# Shaping a two-helix minibinder against Nocardia EspC

The starting design is a 66-residue minibinder, two helices joined by a loop, lying along a mostly helical surface of its target, the excreted virulence factor EspC from Nocardia. Every structure and binding outcome here comes from computation, with nothing measured.

Target sequence: MTEKFEIDPAAFRAAAGKTRQVGTRVAGVWSTLESATAGRGAPWGDDKLGKQFADGADGQPGYLASKKNMRDFAVGEGGNGGMSGAFNGLADSQAKVADDIQTKLEEPNRRGFEYR

Starting design: EASEFIKMFKQLKKDFNETQEELEDDYKGKSSKNNPEIKKYIKNVKKKGNKLFDKMIKMLEKFEEE

The two are predicted to dock like this:
């Protein structure tokens, strides 16, 4: 047994909570950006120049494509994935590490550490 | 504007790194000799999170350039 861990499982649980908050705050910042840009309407118009701004031109994504790419990265299609979801996964992983450490502290001679 | 959102993500990146550094500091002693897998794990979490922030910030910087 490590007999005396120098890492407290509670420290990993606290880090998991803060990491999950990062994911939530990423989604919140994106939501704020989306609301701010959605309220502007379509200032580019329907003419050729406005469509190039919105849809892009020669090797450059337009405004709408760029916004969609950022949304897909930040929160994923459907809003449950992407960067925000990746931080939730990291948080789950940190909580799992805390659980594993605590199990080893409570099982010095292999008494059932099975989950409950 | 995009520059304000870049600042928000940079602050979130800073907060994330502070959390991981606190966890790393809490792993005291000669921690790499006591449990190198945990030390490696903390380092990998920090690396993955920073890659995500850097990519998001870069996308926002390109968006601001239009």
């Amino acid at each position: 047994m490590t007999e005396k861990f120098e890492i407290d499982p509670a420290a990993f649980r606290a880090a998991a909570g803060k990491t999950r908050q990062v994911g939530t705050r990423v989604a919140g910042v994106w939501s704020t950006l989306e609301s701010a840009t959605a309220g502007r309407g379509a200032p580019w118009g329907d003419d050729k120049l406005g469509k190039q701004f919105a849809d892009g031109a020669d090797g450059q994504p337009g405004y709408l494509a760029s916004k969609k790419n950022m949304r897909d990265f930040a929160v994923g299609e459907g809003g449950n994935g992407g960067m925000s979801g990746a931080f939730n996964g990291l948080a789950d992983s940190q909580a799992k590490v805390a659980d594993d450490i605590q199990t080893k502290l409570e099982e010095p001679n292999r008494r059932g550490f099975e989950y409950r | 504007e995009a520059s304000e959102f870049i600042k928000m993500f940079k602050q979130l990146k800073k907060d994330f790194n502070e959390t991981q550094e606190e966890l790393e500091d809490d792993y005291k002693g000669k921690s790499s000799k006591n449990n190198p897998e945990i030390k490696k794990y903390i380092k990998n979490v920090k690396k993955k999170g920073n890659k995500l922030f850097d990519k998001m910030i870069k996308m926002l910087e390109k968006f601001e350039e239009e």

The binder's first helix lays Phe5, Met8, Phe9 and Leu12 along the target from Arg25 to Leu33, then reaches the target's Ala11 and Phe12 with Leu23. On its second helix, Tyr41 sits against the target's Ser93, Gln94 and Val97, while Leu52, Phe53, Met56, Met59 and Phe63 cover a hydrophobic stretch including the target's Met70, Phe73, Met83 and Phe87.

Each candidate carries mutations in the binder and is compared with the template, the best design so far. A candidate that does better becomes the template, and its mutations carry forward.

1. With Asp26Glu and Phe53Tyr, predicted affinity falls sharply. In the template, first-helix Asp26 only grazes the target's Ala11, while second-helix Phe53 nestles against the target's Val22, Met83 and Phe87. A hydroxyl may be costly in such oily surroundings, but the candidate cannot be placed reliably, so this is a guess.

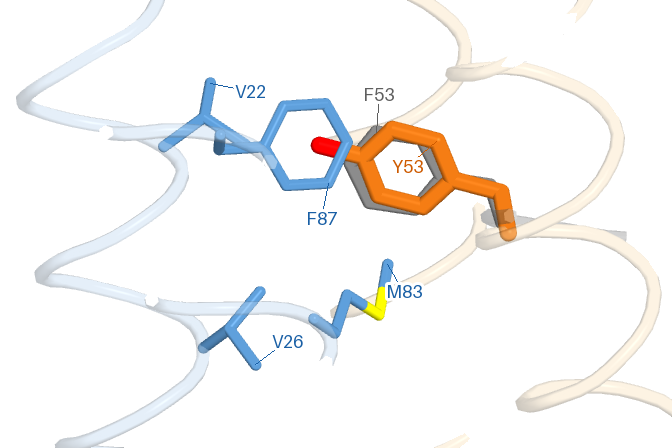
Phe53Tyr near the target's Val22, Met83 and Phe87, with the old side chain gray, the new one orange and target residues blue. These views use one predicted model apiece and draw its polar contacts as dashes; a bond that most other predictions lack is treated as absent in the text.

2. Leu12Trp and Thr19Met, both on the first helix, are predicted to impair binding. Leu12 ordinarily rests on the target's Arg25 and Val26, and Thr19 on its Ala15 and Lys18. Both replacements are larger and might crowd the interface, although the modelled arrangement is again too uncertain to tell.

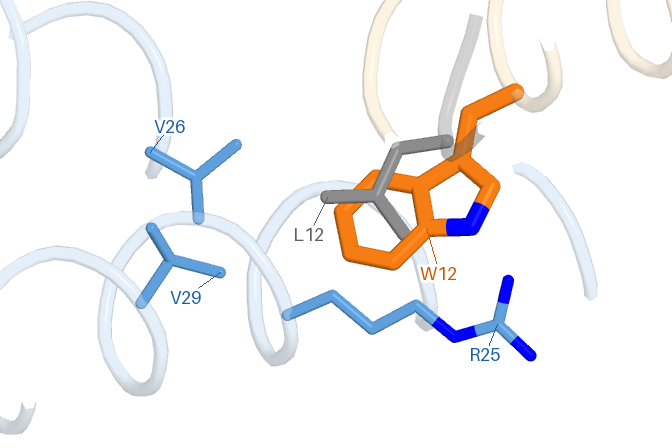
Leu12Trp beside the target's Arg25, Val26 and Val29.

3. The modelled interface deteriorates with Leu23Ala and Met56Ile. Alanine gives up leucine's packing on the target's Ala11 and Phe12. On the second helix, isoleucine keeps the target's Phe73 and Met83 but misses Met70 and Ala74, which the longer methionine reaches. Both sites seem left underfilled.

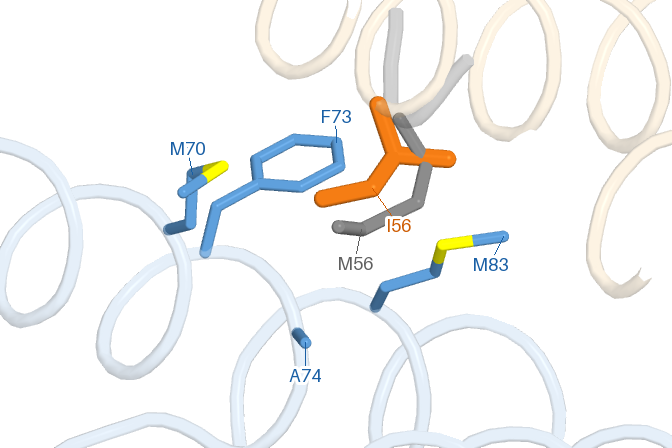
Met56Ile among the target's Met70, Phe73, Ala74 and Met83.

4. For Leu23Phe with Phe63Tyr, the predicted effect is negative. Phe23 adds a contact with the target's Ala15, but the binder's neighboring Glu22 loses its salt bridge to the target's Lys18. Near the binder's C-terminus, the new tyrosine keeps the target's Tyr63 and Met70 and drops Ser66. The added bulk may disturb more than it fills.

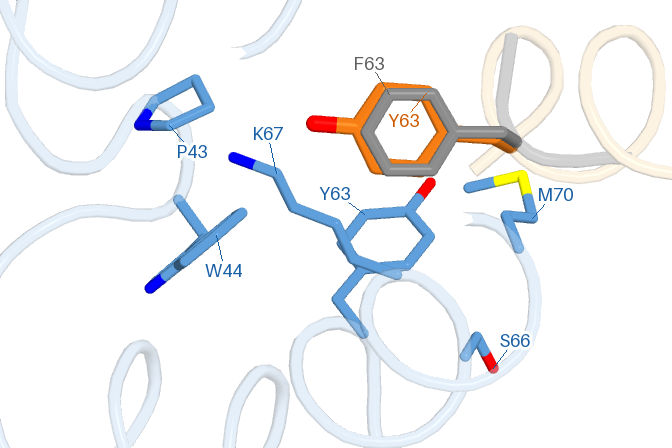
Phe63Tyr with the target's Tyr63, Ser66 and Met70.

5. Met59Leu and Phe63Tyr, a turn apart on the second helix, are expected to reduce affinity. Leu59 retains the target's Met70 and Phe73 but falls short of Asn69. This time the binder's tyrosine hydrogen-bonds to the target's Tyr63, yet it still misses Ser66. The new bond apparently does not repay the lost packing.

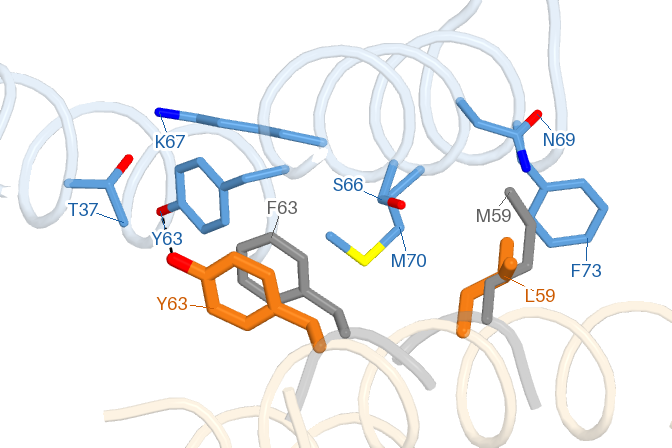
Met59Leu and Phe63Tyr along the target's Tyr63, Ser66, Asn69, Met70 and Phe73.

6. Predicted affinity falls with Gln20Met and Phe63Leu. First-helix Gln20 hydrogen-bonds to the target's Thr19 and Gln94, whereas methionine merely brushes Gln94, probably leaving polar groups without partners. Leu63 also loses the target's Ser66. A salt bridge appears between the binder's Lys30 and the target's Asp8, without rescuing the candidate.

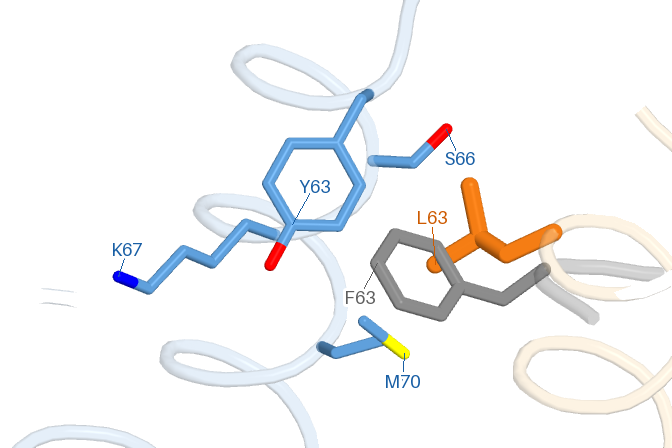
Phe63Leu facing the target's Tyr63, Ser66, Lys67 and Met70.

7. Ser32Tyr and Glu66Gln are predicted to improve binding. Neither original residue has a lasting target contact. Tyr32, in the connecting loop, now skims the target's Ile7 and Asp8, and the C-terminal Gln66 hydrogen-bonds to the target's Ser66. That bond may help, though the binder loses some packing on the target's Ile7 and Phe12. This candidate becomes the template.

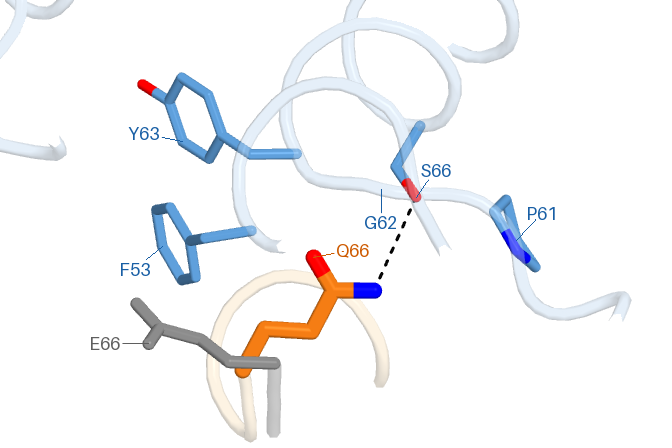
Glu66Gln near the target's Pro61, Tyr63 and Ser66.

8. Leu12Tyr together with Tyr32Phe is expected to reduce affinity. Tyr12 trades the target's Val26 for Val29, and the loop's Phe32 settles on the target's Glu6. Farther along the first helix, polar bonds to the target's Lys18 and Thr19 disappear. As with tryptophan, a large ring at position 12 may keep this helix from seating well.

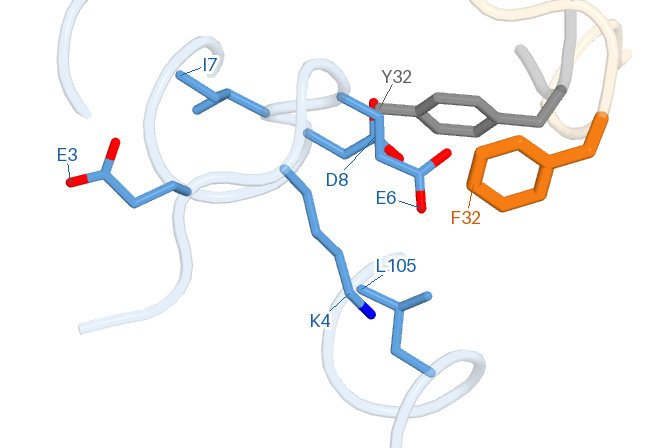
Tyr32Phe beside the target's Glu6, Ile7 and Asp8.

9. With Thr19Ile and Asn34Asp, the modelled interface improves. Ile19 meets the same target residues as threonine, Ala15 and Lys18, but offers an entirely nonpolar surface, and the binder's nearby Phe16 gains the target's Val22 and Leu90. Loop position 34 stays clear of the target. Snugger hydrophobic packing is a plausible explanation, and both mutations enter the template.

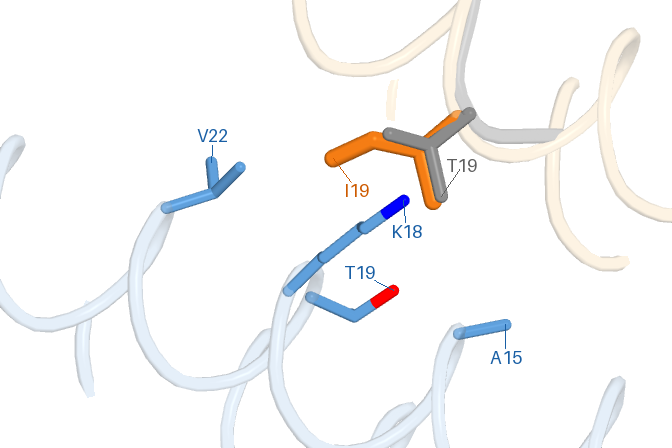
Thr19Ile against the target's Ala15, Lys18 and Val22.

10. The predicted effect of Glu1Trp and Leu23Val is strongly negative. At the N-terminus, tryptophan finds the target's Leu33 and Thr37, where glutamate barely grazes its Arg40. The shorter Val23 loses the target's Ala11, however, and the binder's Tyr41 parts from the target's Phe12. Extra contact at the tip seems a poor exchange for loosening this cluster.

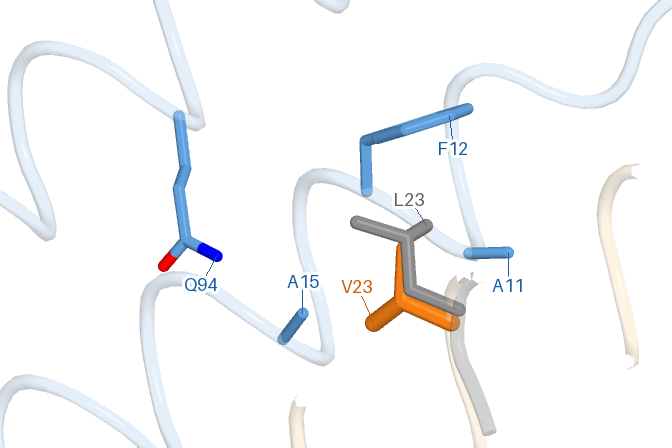
Leu23Val near the target's Ala11, Phe12 and Ala15.

11. Val45Ile and Phe63Leu, both on the second helix, are predicted to impair binding. Isoleucine sits more firmly on the target's Leu90 than valine does, while Leu63 again lacks the contact with the target's Ser66. Every replacement of the binder's Phe63 so far loses that contact, suggesting that the plain aromatic ring fits best.

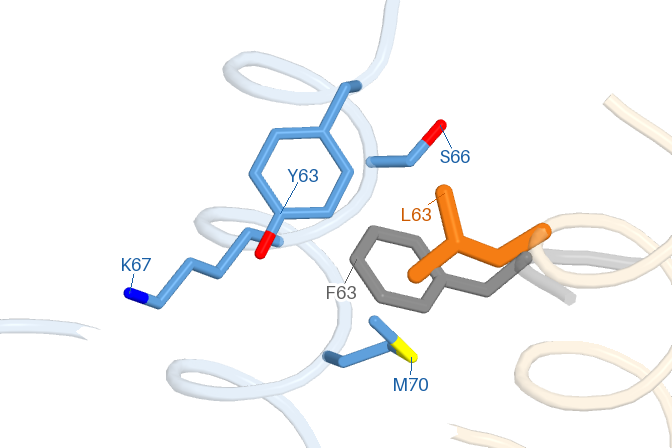
Phe63Leu next to the target's Tyr63, Ser66 and Met70.

12. Predicted affinity rises with Ala2Leu and Lys39Leu. At the start of the first helix, Leu2 reaches the target's Leu33, which alanine does not, and the binder's Phe5 picks up the target's Ala36. This probably extends the hydrophobic strip. Second-helix position 39 makes no lasting contact before or after, so any contribution would be indirect. The template takes both mutations.

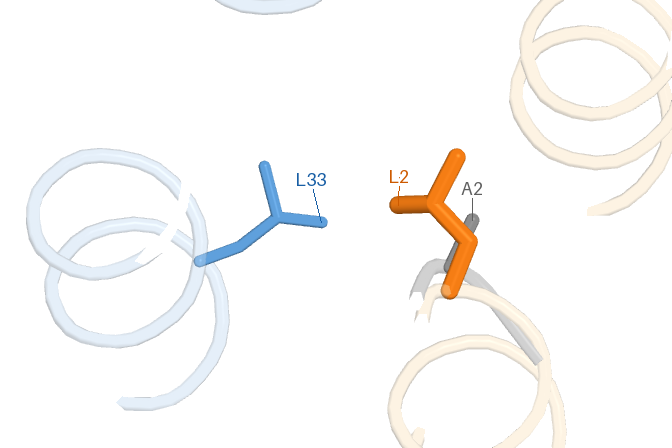
Ala2Leu alongside the target's Leu33.

13. With Phe5Leu and Met8Lys on the first helix, the modelled interface deteriorates. Leu5 keeps the target's Leu33 and gains Val29, but gives up Thr32 and Ala36, which the broader ring covers. Lys8 still lies on the target's Val29, bringing a charge to a nonpolar patch. Either mutation could be responsible.

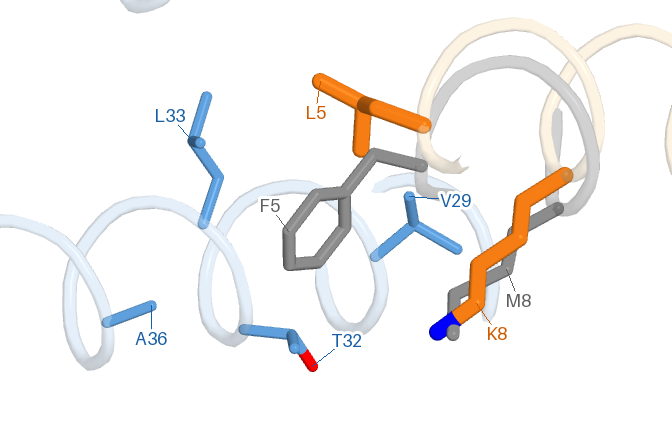
Phe5Leu and Met8Lys over the target's Val29, Thr32, Leu33 and Ala36.

14. Phe9Ile and Leu23Tyr are expected to reduce affinity substantially. Early in the first helix, Ile9 holds the target's Val29 but no longer spans to Val26. Tyr23 leaves the target's Ala11 for Gln94, and the binder's Tyr41 loses its hydrogen bond to that glutamine's backbone. One side chain looks too small and the other too large.

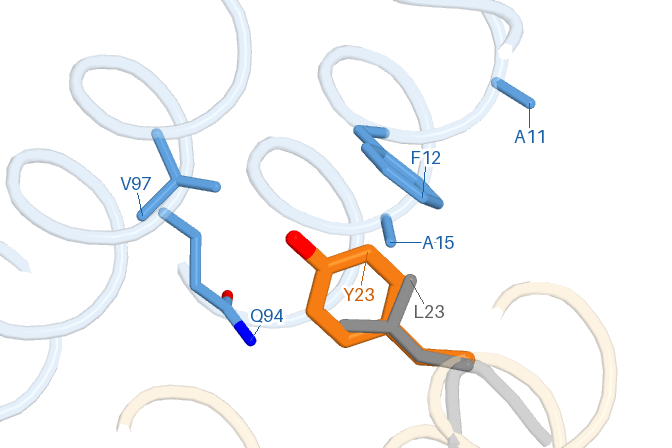
Leu23Tyr among the target's Ala11, Phe12, Ala15 and Gln94.

15. Predicted affinity drops steeply with Phe5Arg and Tyr41Trp. Arg5 hydrogen-bonds to the target's Thr32 and keeps Leu33, but loses Ala36. Trp41 still lies on the target's Ser93, Gln94 and Val97, yet forfeits Phe12, Arg116 and tyrosine's hydrogen bonds to Ser93 and the Gln94 backbone. Tyrosine's pairing of ring and hydroxyl appears hard to replace.

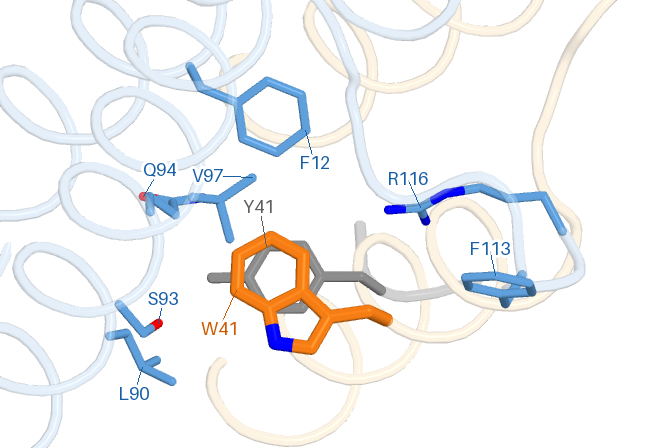
Tyr41Trp with the target's Phe12, Ser93, Gln94, Val97 and Arg116.

16. Asp15Asn and Leu23Ile have a large negative predicted effect. Removing the charge at position 15, midway along the first helix, breaks the salt bridge to the target's Arg25. Ile23 keeps leucine's target partners, Ala11, Phe12 and Ala15, although the binder's Tyr41 slips off Phe12. The salt bridge is a likely cause, but isoleucine's different branching may matter too.

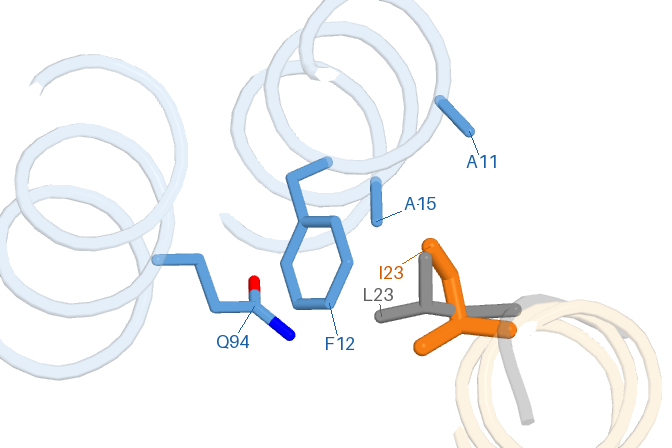
Leu23Ile by the target's Ala11, Phe12 and Ala15.

17. Glu1Ser and Glu64Asp are expected to enhance affinity. These positions lie at opposite ends of the binder, and neither holds a target contact before or after, so their own contacts do not explain the gain. Elsewhere, the binder's Ile38 reaches the target's Ile101, and its Phe63 reaches the target's Lys67. This candidate is the new template.

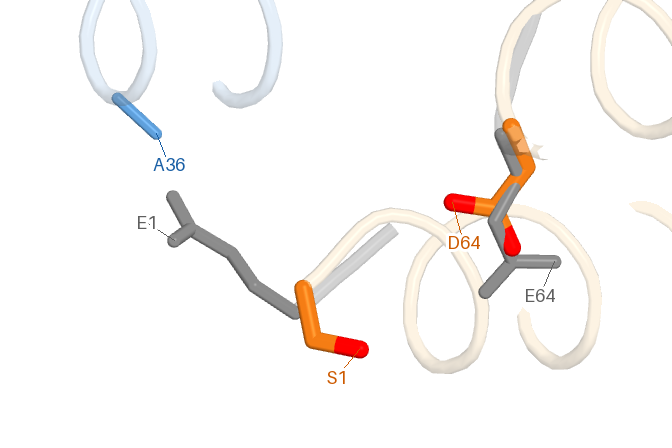
Glu1Ser and Glu64Asp, with the target's Ala36 drawn.

18. Lys30Tyr with Glu37Asp leaves predicted affinity about the same. In the loop, Tyr30 lies against the target's Lys4 and Glu6, where lysine only brushes Glu6 and Ile7. Early in the second helix, the shorter Asp37 lets go of the target's Phe113. The changes may cancel or may both matter little, and the template stays.

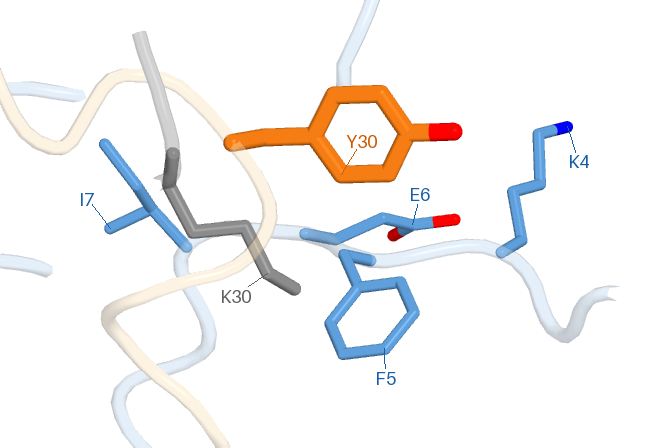
Lys30Tyr beside the target's Lys4, Glu6 and Ile7.

19. Glu37Met and Leu52Phe, on the second helix, are predicted to impair binding. Met37 also loses the target's Phe113. Phe52 adds the target's Ala86 to leucine's partners, Phe73, Met83 and Phe87, but the binder loses packing on the target's Lys67, Met70 and Ile101. The larger ring may prop the helix away from the surface.

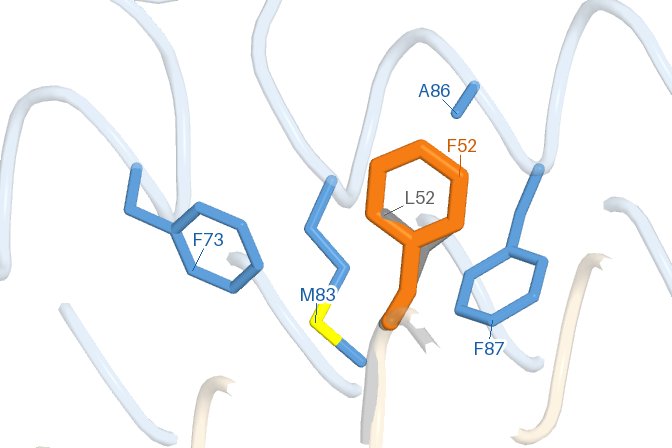
Leu52Phe among the target's Phe73, Met83, Ala86 and Phe87.

The best design overall is candidate 17, which has a confidently modelled interface and far higher predicted affinity than the start. It carries Glu1Ser, Ala2Leu, Thr19Ile, Ser32Tyr, Asn34Asp, Lys39Leu, Glu64Asp and Glu66Gln. In its final model, the loop's Asp34 forms a salt bridge with the target's Lys104 and hydrogen-bonds to the backbone of its Phe113, while Gln66 no longer shows its earlier bond.

Final design: SLSEFIKMFKQLKKDFNEIQEELEDDYKGKSYKDNPEILKYIKNVKKKGNKLFDKMIKMLEKFDEQ

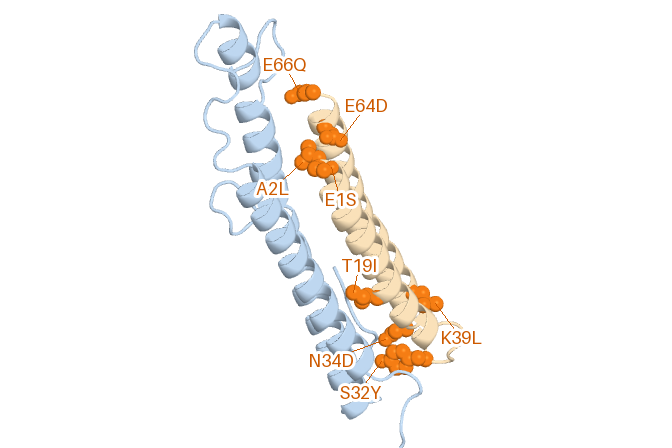
The whole final complex, with the target pale blue, the binder pale orange and side chains that differ from the start as orange spheres.

Since the mutations come in pairs, lessons about single positions remain inferences. The predictions favor a long hydrophobic face with closely matched side chains. On the binder's first helix, that means aromatic rings at 5, 9 and 16, leucine at 2, 12 and 23, methionine at 8 and isoleucine at 19. On the second, they favor Leu52, Phe53, Phe63 and flexible methionines at 56 and 59, covering the target's patch around Met70, Phe73, Met83 and Phe87.

They also favor well-placed polar groups on the binder: Asp15 for the target's Arg25, Gln20 for its Thr19 and Gln94, and Tyr41 for its Ser93 and the Gln94 backbone. They disfavor bulky rings at binder positions 12, 23 and 52, added hydroxyls at 53 and 63, positive charges at 5 and 8, and shorter side chains where the existing ones span several target residues. The predicted gains come from leaving that core largely intact and adjusting the binder's ends, loop and lightly engaged positions.